An antibody Fv against a Parafrankia excisionase-family protein

The target is a DNA binding domain-containing protein of the excisionase family, from Parafrankia. Its site combines the C-terminal helix and tail with a loop from the middle of the sequence.

Target sequence: MPALASSAVASTSGGHTEPLLTLDEVCSELRITRSTFYDWRLKGLAPKCITLPSRKVRVERSELEAWKAALRDAE

Starting design: VH: QVQLVQSGAEVKKPGASVKVSCKASGYGFNVGAHHWVRQAPGQGLEWIGKIVLVYDTTHFNQKFEDRATLTVDRSTSTVYMELSSLRSEDTAVYYCAKPSHRYPAYWGQGTTVTVSS VL: DIQMTQSPSSLSASVGDRVTITCRTSGNVGNKLAWYQQKPGKAPKLLIYNANTLADAVPSRFSGSGSGTDYTLTISSLQPEDFATYYCQHRYSLPWTFGGGTKVEIK

The two are predicted to dock like this:
Amino acid sequence: MPALASSAVASTSGGHTEPLLTLDEVCSELRITRSTFYDWRLKGLAPKCITLPSRKVRVERSELEAWKAALRDAE
Amino acid sequence: QVQLVQSGAEVKKPGASVKVSCKASGYGFNVGAHHWVRQAPGQGLEWIGKIVLVYDTTHFNQKFEDRATLTVDRSTSTVYMELSSLRSEDTAVYYCAKPSHRYPAYWGQGTTVTVSS
Amino acid sequence: DIQMTQSPSSLSASVGDRVTITCRTSGNVGNKLAWYQQKPGKAPKLLIYNANTLADAVPSRFSGSGSGTDYTLTISSLQPEDFATYYCQHRYSLPWTFGGGTKVEIK
Repeated sequence: MPALASSAVASTSGGHTEPLLTLDEVCSELRITRSTFYDWRLKGLAPKCITLPSRKVRVERSELEAWKAALRDAE
Repeated sequence: QVQLVQSGAEVKKPGASVKVSCKASGYGFNVGAHHWVRQAPGQGLEWIGKIVLVYDTTHFNQKFEDRATLTVDRSTSTVYMELSSLRSEDTAVYYCAKPSHRYPAYWGQGTTVTVSS
Repeated sequence: DIQMTQSPSSLSASVGDRVTITCRTSGNVGNKLAWYQQKPGKAPKLLIYNANTLADAVPSRFSGSGSGTDYTLTISSLQPEDFATYYCQHRYSLPWTFGGGTKVEIK
């Protein structure tokens, strides 16, 4: 349970957004390759993505955590 | 927000089949699971089975295995439960549910299926 | 299949009473047990999961306890909105099964 978010960034947390995760960061955390991630994305199995105007892929932390929860709940 | 919206009430004759739909809202549909539970009038809850979309597998209570089919339309985020060779004792409210913490937690509104001659 | 036996099948109690409902399982379910509340015409509502963990937005007057084959749902101070039928359910093995229900009526 996150209970400490307020002490480190209390004065700025209300206006502060988390950095979007890069594809490399997501793949590293999940211990998969980029190729696997794109294969999952084609099949609709990947976490929800944001595609930037540069065509680079990003993932919100909240979406990655929700995706993990859904997998746990499927077992 | 997780919402599950089921198809409307059905009246069937013995020997027919019924197919109940459950449309899910929310992102990540293809990695989840959906449960089906029924409740006969004045009776308790009975687990029918589940479909696990990430693995494309189904699991059934043995009681229903020969008559129940669970399917999915991924393009509309809709799961279906079909029950064949209907009998009067299949009269019940049929629920779909999505798990949270590994237990059925988000439930559809229920679909009443009435089997009578 | 694991059988789930609830006791009592029904009870009447007054507002403010402490209510205890039991669920006995035919085999050890390893705390993989949930409690649901169901009101007439509505879908079940998850109250307690993993035997003793309160689900989101559930009033703290509800609690769960027990282990092995014996589990208890307690309502510490019964309220008028608690008139409902309560079910236990295990996820230890397939098929998942529910108890027969306990109908709680307000005197």

All structures and outcomes here are computed predictions, and real binding may differ. Numbering is sequential along each chain. Every change is in VH, and residues without a chain label are the target's.

We begin with VH Asn30Val + Pro99Glu. The asparagine hydrogen-bonds to the Gly44 backbone, and the proline rests against Asp73. In this mutant, the predicted interaction is greatly weakened. No reliable pose emerges, though a glutamate beside Asp73 could plausibly be repelled.

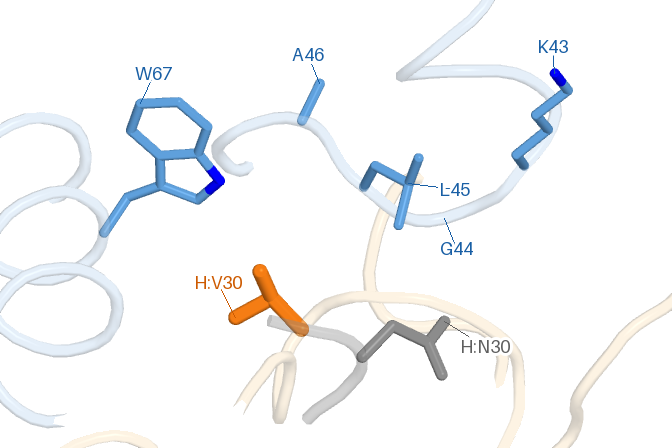
VH Asn30Val near Gly44 and Leu45, with the old side chain gray, the new one orange and target residues blue. Only one of the repeated predictions is pictured each time, with dashes for its possible hydrogen bonds; a bond that most other predictions lack is treated as absent in the text.

VH Pro99Asn + Arg102Glu replaces the same proline and an arginine that bonds to the Arg72 backbone and, through its own backbone, to Asp73. The pair seems to hurt predicted binding. The pose is uncertain, but this again puts negative charge near an acidic stretch.

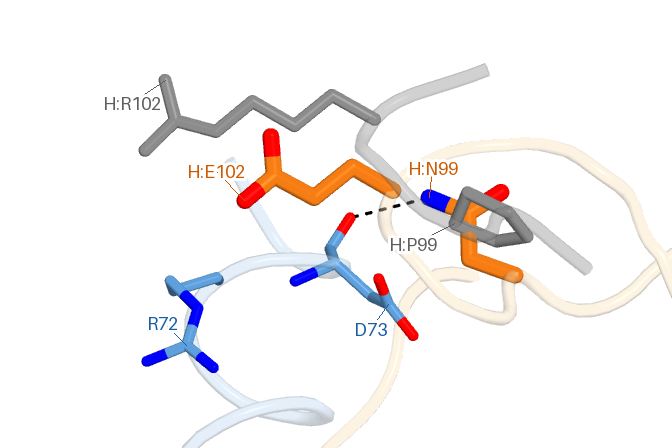
VH Pro99Asn + Arg102Glu beside Arg72 and Asp73.

Next is VH Tyr27Ile + Asn30Asp + Val52Ile + Arg102Tyr. The tyrosine lies against Pro47 and Lys48 and bonds to their backbone, the valine touches Ala74, and the asparagine and arginine hold the loop and helix end respectively. The prediction is strongly unfavorable. Without a dependable pose, I cannot apportion blame.

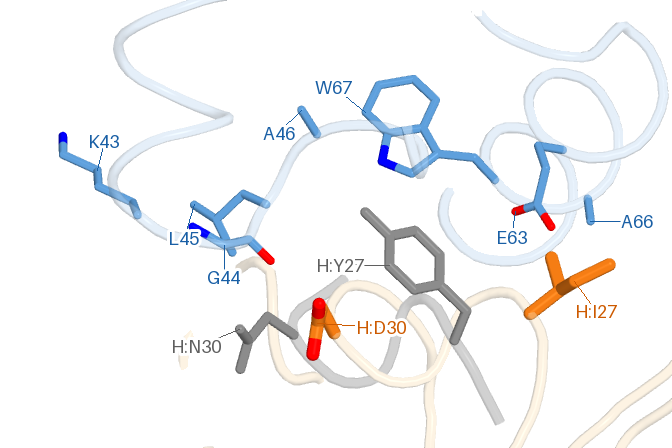
VH Tyr27Ile + Asn30Asp with Gly44, Glu63 and Trp67.

VH Val31Trp + Arg102Trp changes that arginine and a valine seated on the hydrophobic patch of Leu45, Trp67 and Leu71. Impaired binding is the expected result. VH Trp31 reaches Ala46, Pro47, Ala66 and Ala70 but leaves Leu71, VH Trp102 keeps only the Asp73 bond, and VH Tyr27 stops leaning on Lys48. The large rings may shift the fit.

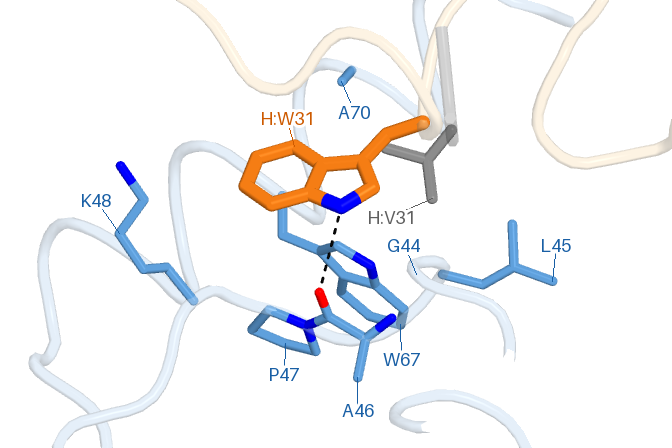
VH Val31Trp among Leu45, Pro47, Trp67 and Ala70.

VH Tyr27Val + Asn30His + Val31Ile + Ala33Leu alters both loop-binding residues, the valine on the patch and an alanine touching Ala74. The prediction classes it as affinity-reducing. The isoleucine adds Ala70 and the leucine keeps Ala74, but VH Val27 loses its hold and VH His30 only grazes the loop. Releasing the loop probably outweighs any gain.

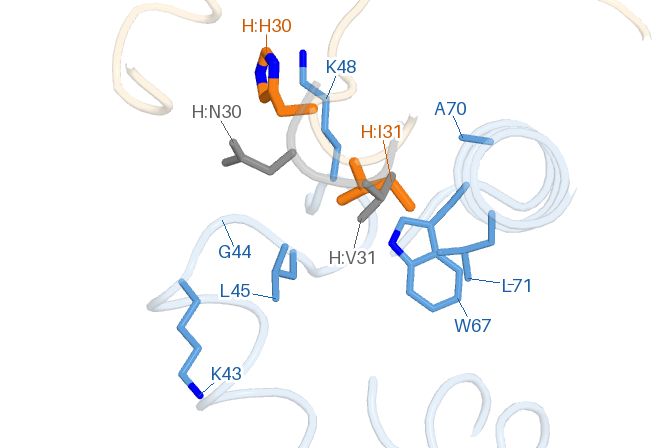
VH Asn30His + Val31Ile near Gly44, Leu45, Trp67 and Ala70.

VH Tyr27His + Val31Arg + Gly32Ser + Val52Met changes the contacts with the loop, the patch and Ala74, plus a glycine that skims Ala70 and Ala74. The calculation places it far below the running best. There is no trustworthy pose, although burying arginine in a hydrophobic patch would likely be costly.

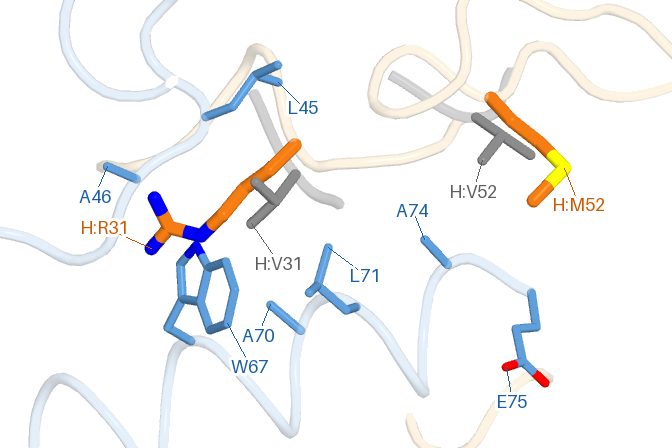
VH Val31Arg + Val52Met with Leu45, Trp67, Leu71 and Ala74.

In VH Tyr55Ile + Ser100Asp, the original tyrosine has no lasting contact and the serine just brushes Asp73. The modelled interaction is weakened. The pose is unresolved, but another acid introduced near Asp73 makes repulsion a reasonable suspicion.

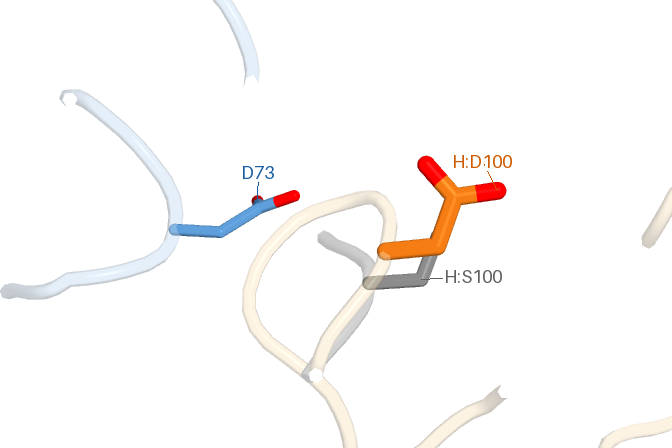
VH Ser100Asp beside Asp73.

VH Val31Ile + Tyr55Arg revisits the valine on the patch and that idle tyrosine. It seems to help predicted binding and becomes the running best. The isoleucine adds Ala70 while keeping the patch, and the arginine bonds to the Ala74 backbone. VH Asn30 now bonds to the Lys43 backbone, while VH Arg102 loses its Arg72 bond. Fuller packing and positive charge near the acidic tail could both contribute.

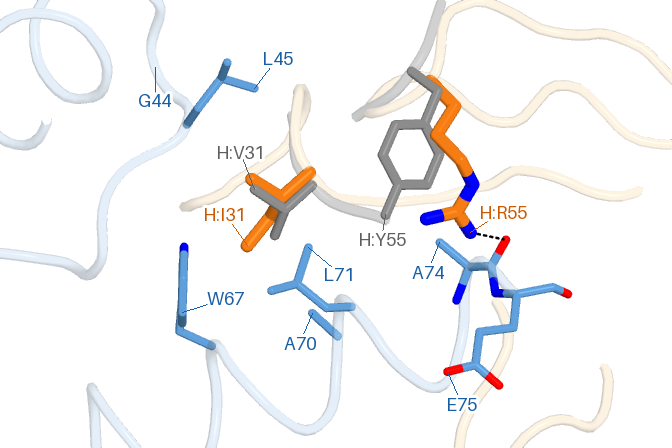
VH Val31Ile + Tyr55Arg with Leu45, Trp67, Ala70 and Ala74.

On this new background, VH Asn30Glu + Arg102Lys replaces the asparagine bonded to Lys43 and the arginine, which here holds Asp73 and forms a salt bridge with Glu75. The computed effect is strongly unfavorable. The lysine keeps both interactions and adds packing against Arg72, whereas the glutamate touches Gly44 without the Lys43 bond. I suspect the glutamate, since a carboxylate cannot donate a hydrogen bond to a backbone carbonyl.

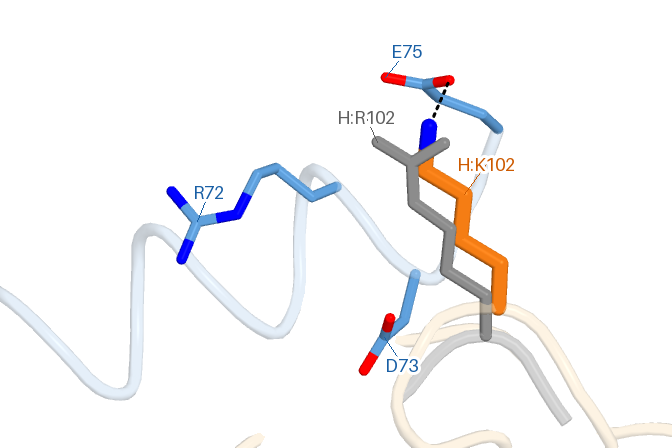
VH Arg102Lys beside Arg72, Asp73 and Glu75.

VH Val52Ser + Val54Ala shrinks the valines that contact Ala74 and Leu71, respectively. The model points to probable impairment. The serine stays on Ala74 and bonds to its backbone, but the alanine hardly reaches Leu71. The new bond apparently does not repay the lost hydrophobic surface.

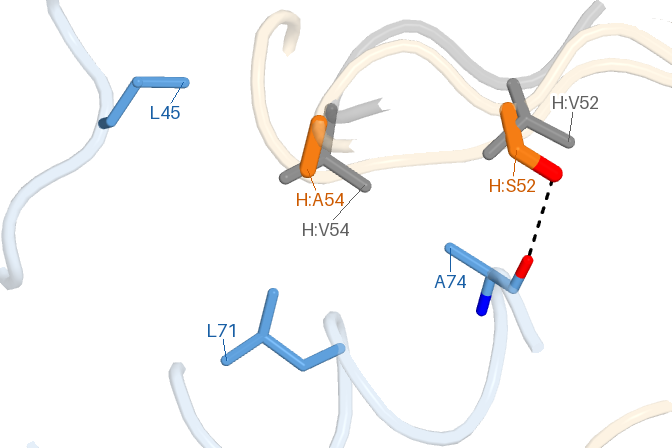
VH Val52Ser + Val54Ala near Leu71 and Ala74.

Now take VH Gly28Tyr + Asn30Lys + Arg102Lys + Pro104Leu. Neither the glycine nor the proline has a stable contact; the asparagine holds Lys43, and the arginine Asp73 and Glu75. This mutant is predicted to be affinity-enhancing and becomes the running best. VH Tyr28 lies against Pro47, Ala66 and Trp67, bonding to the Lys48 backbone and to both the backbone and side chain of Glu63, while VH Tyr27 gives up Ala46 and Pro47. VH Lys30 touches Gly44, VH Lys102 again adds Arg72, and VH Leu104 finds no steady partner. A tyrosine bridging loop and helix is an attractive explanation, though it is not tested alone.

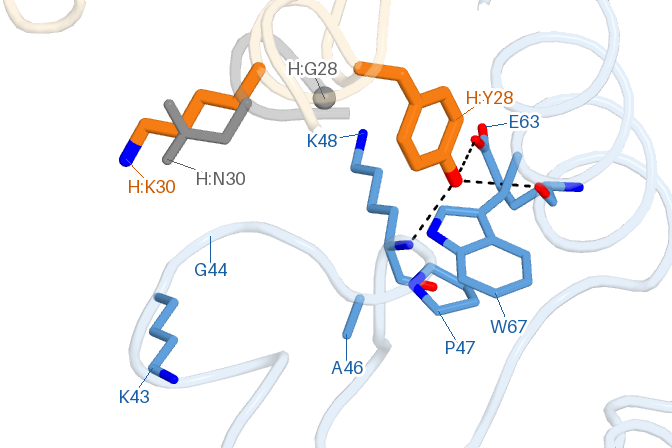
VH Gly28Tyr + Asn30Lys with Gly44, Pro47, Glu63 and Trp67.

VH Tyr28Asn + Lys102Arg exchanges that bridging ring and the lysine lying along Arg72. The prediction puts it below the running best. The asparagine merely skims Gly44 and Ala46, the Arg72 packing disappears, and VH Ile31 leaves Leu71, although VH Ala33 regains Ala74. This suggests that the ring, the lysine or both matter.

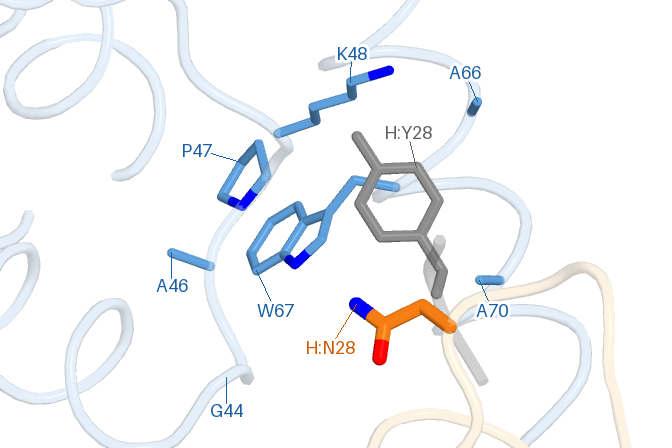
VH Tyr28Asn near Gly44, Ala46, Pro47 and Trp67.

VH Gly32Ser + Pro99Leu replaces a glycine grazing Ala74 and the proline against Asp73. The modelled interaction is strengthened, and both changes are carried forward. The serine only brushes Ala70 and Ala74, and the leucine stays on Asp73. VH Ala33 picks up Ala74, while VH Tyr28 loses its bond to the Glu63 backbone and VH His101 its bond to Asp73. These contacts do not readily explain the gain.

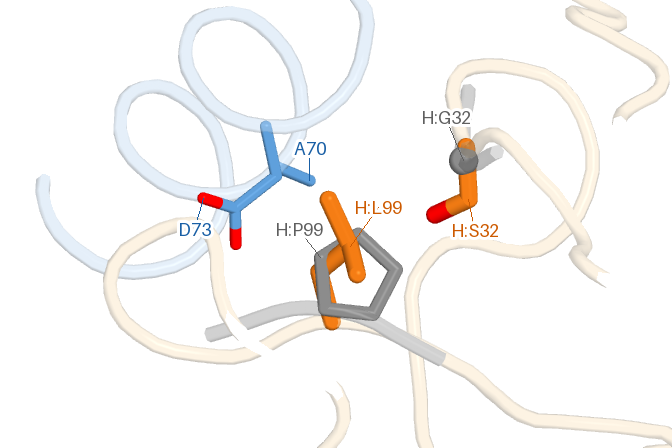
VH Gly32Ser + Pro99Leu with Ala70 and Asp73.

VH Val52Leu + Leu99Tyr enlarges side chains touching Ala74 and Asp73. This seems to hurt computed binding badly. The tyrosine keeps Asp73, but VH Leu52 moves to Glu75, VH Ala33 loses Ala74, and VH Lys102 loses Arg72 and Asp73. The extra bulk may push the helix end out of place.

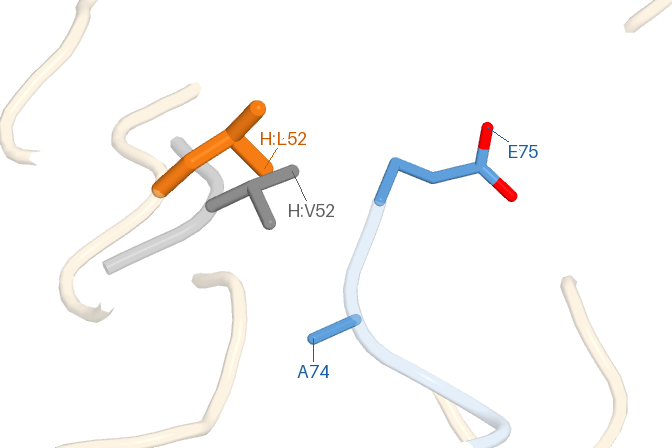
VH Val52Leu beside Ala74 and Glu75.

VH Lys30Gly + Ile31Phe changes the isoleucine on the patch and a lysine that now bonds to the Lys43 backbone as well as touching Gly44. The predicted effect is strongly unfavorable. Phenylalanine covers the same patch, but glycine scarcely meets Leu45. VH Tyr28 gains packing on Glu63 and Ala70, yet VH Val52 slips to Glu75, and VH Ala33 and VH Arg55 also release Ala74. A lost loop anchor, an oversized ring or both may reseat the target.

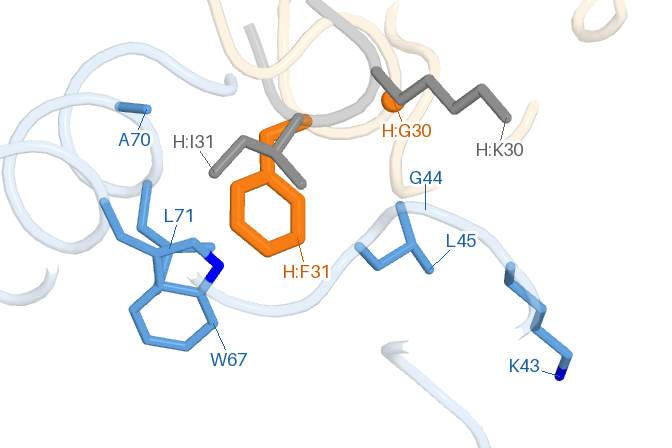
VH Lys30Gly + Ile31Phe with Lys43, Leu45, Trp67 and Leu71.

VH Tyr28Val + Arg55Lys replaces the bridging tyrosine and the arginine bonded to Ala74. Binding is expected to be impaired. The valine touches Leu45 and Trp67 without hydrogen bonds, and the lysine only brushes Ala74 and Glu75. Both replacements probably lack the reach and bonding geometry of their predecessors.

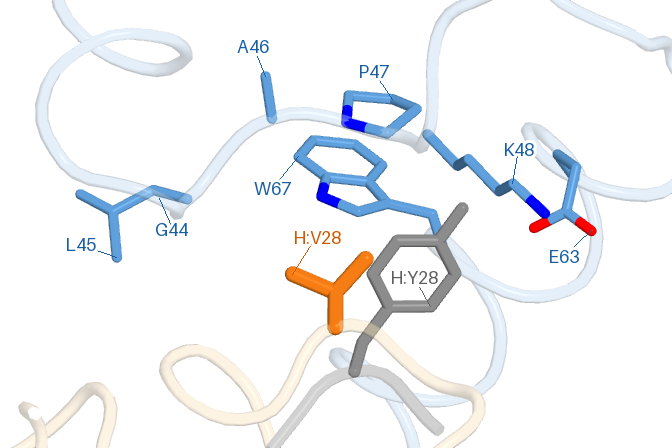
VH Tyr28Val near Leu45, Lys48, Glu63 and Trp67.

The best design overall is VH Gly28Tyr + Asn30Lys + Val31Ile + Gly32Ser + Tyr55Arg + Pro99Leu + Arg102Lys + Pro104Leu, with VL unchanged. It is predicted to bind far better than the start, with a confidently modelled interface.

Final design: VH: QVQLVQSGAEVKKPGASVKVSCKASGYYFKISAHHWVRQAPGQGLEWIGKIVLVRDTTHFNQKFEDRATLTVDRSTSTVYMELSSLRSEDTAVYYCAKLSHKYLAYWGQGTTVTVSS VL: DIQMTQSPSSLSASVGDRVTITCRTSGNVGNKLAWYQQKPGKAPKLLIYNANTLADAVPSRFSGSGSGTDYTLTISSLQPEDFATYYCQHRYSLPWTFGGGTKVEIK

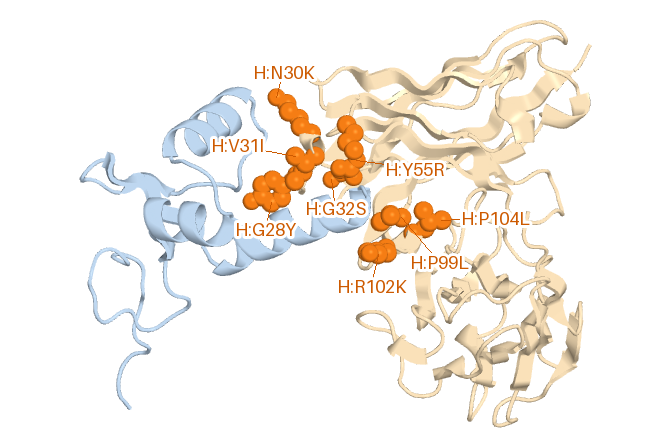
The final complex, with the target pale blue, the binder pale orange and changed side chains as orange spheres.

The predictions favor a binder that holds the loop and the helix end together, though every preference is inferred from combined changes. At the loop, they favor tyrosine at VH 28, spanning Pro47, Lys48, Glu63, Ala66 and Trp67, and a hydrogen-bond donor such as lysine at VH 30 for the Lys43 backbone. Isoleucine at VH 31 suits the patch of Leu45, Trp67, Ala70 and Leu71. Around Ala74, they favor alanine at VH 33, valine at VH 52 and arginine at VH 55, with valine retained at VH 54. Leucine at VH 99 covers Asp73, and lysine at VH 102 engages Arg72, Asp73 and Glu75.

They disfavor mutants with acids at VH 30, 99, 100 or 102, aromatics or arginine at VH 31, larger side chains at VH 52, or a small replacement for the tyrosine at VH 28. Added contacts tend not to pay when the loop or the helix end is released in exchange.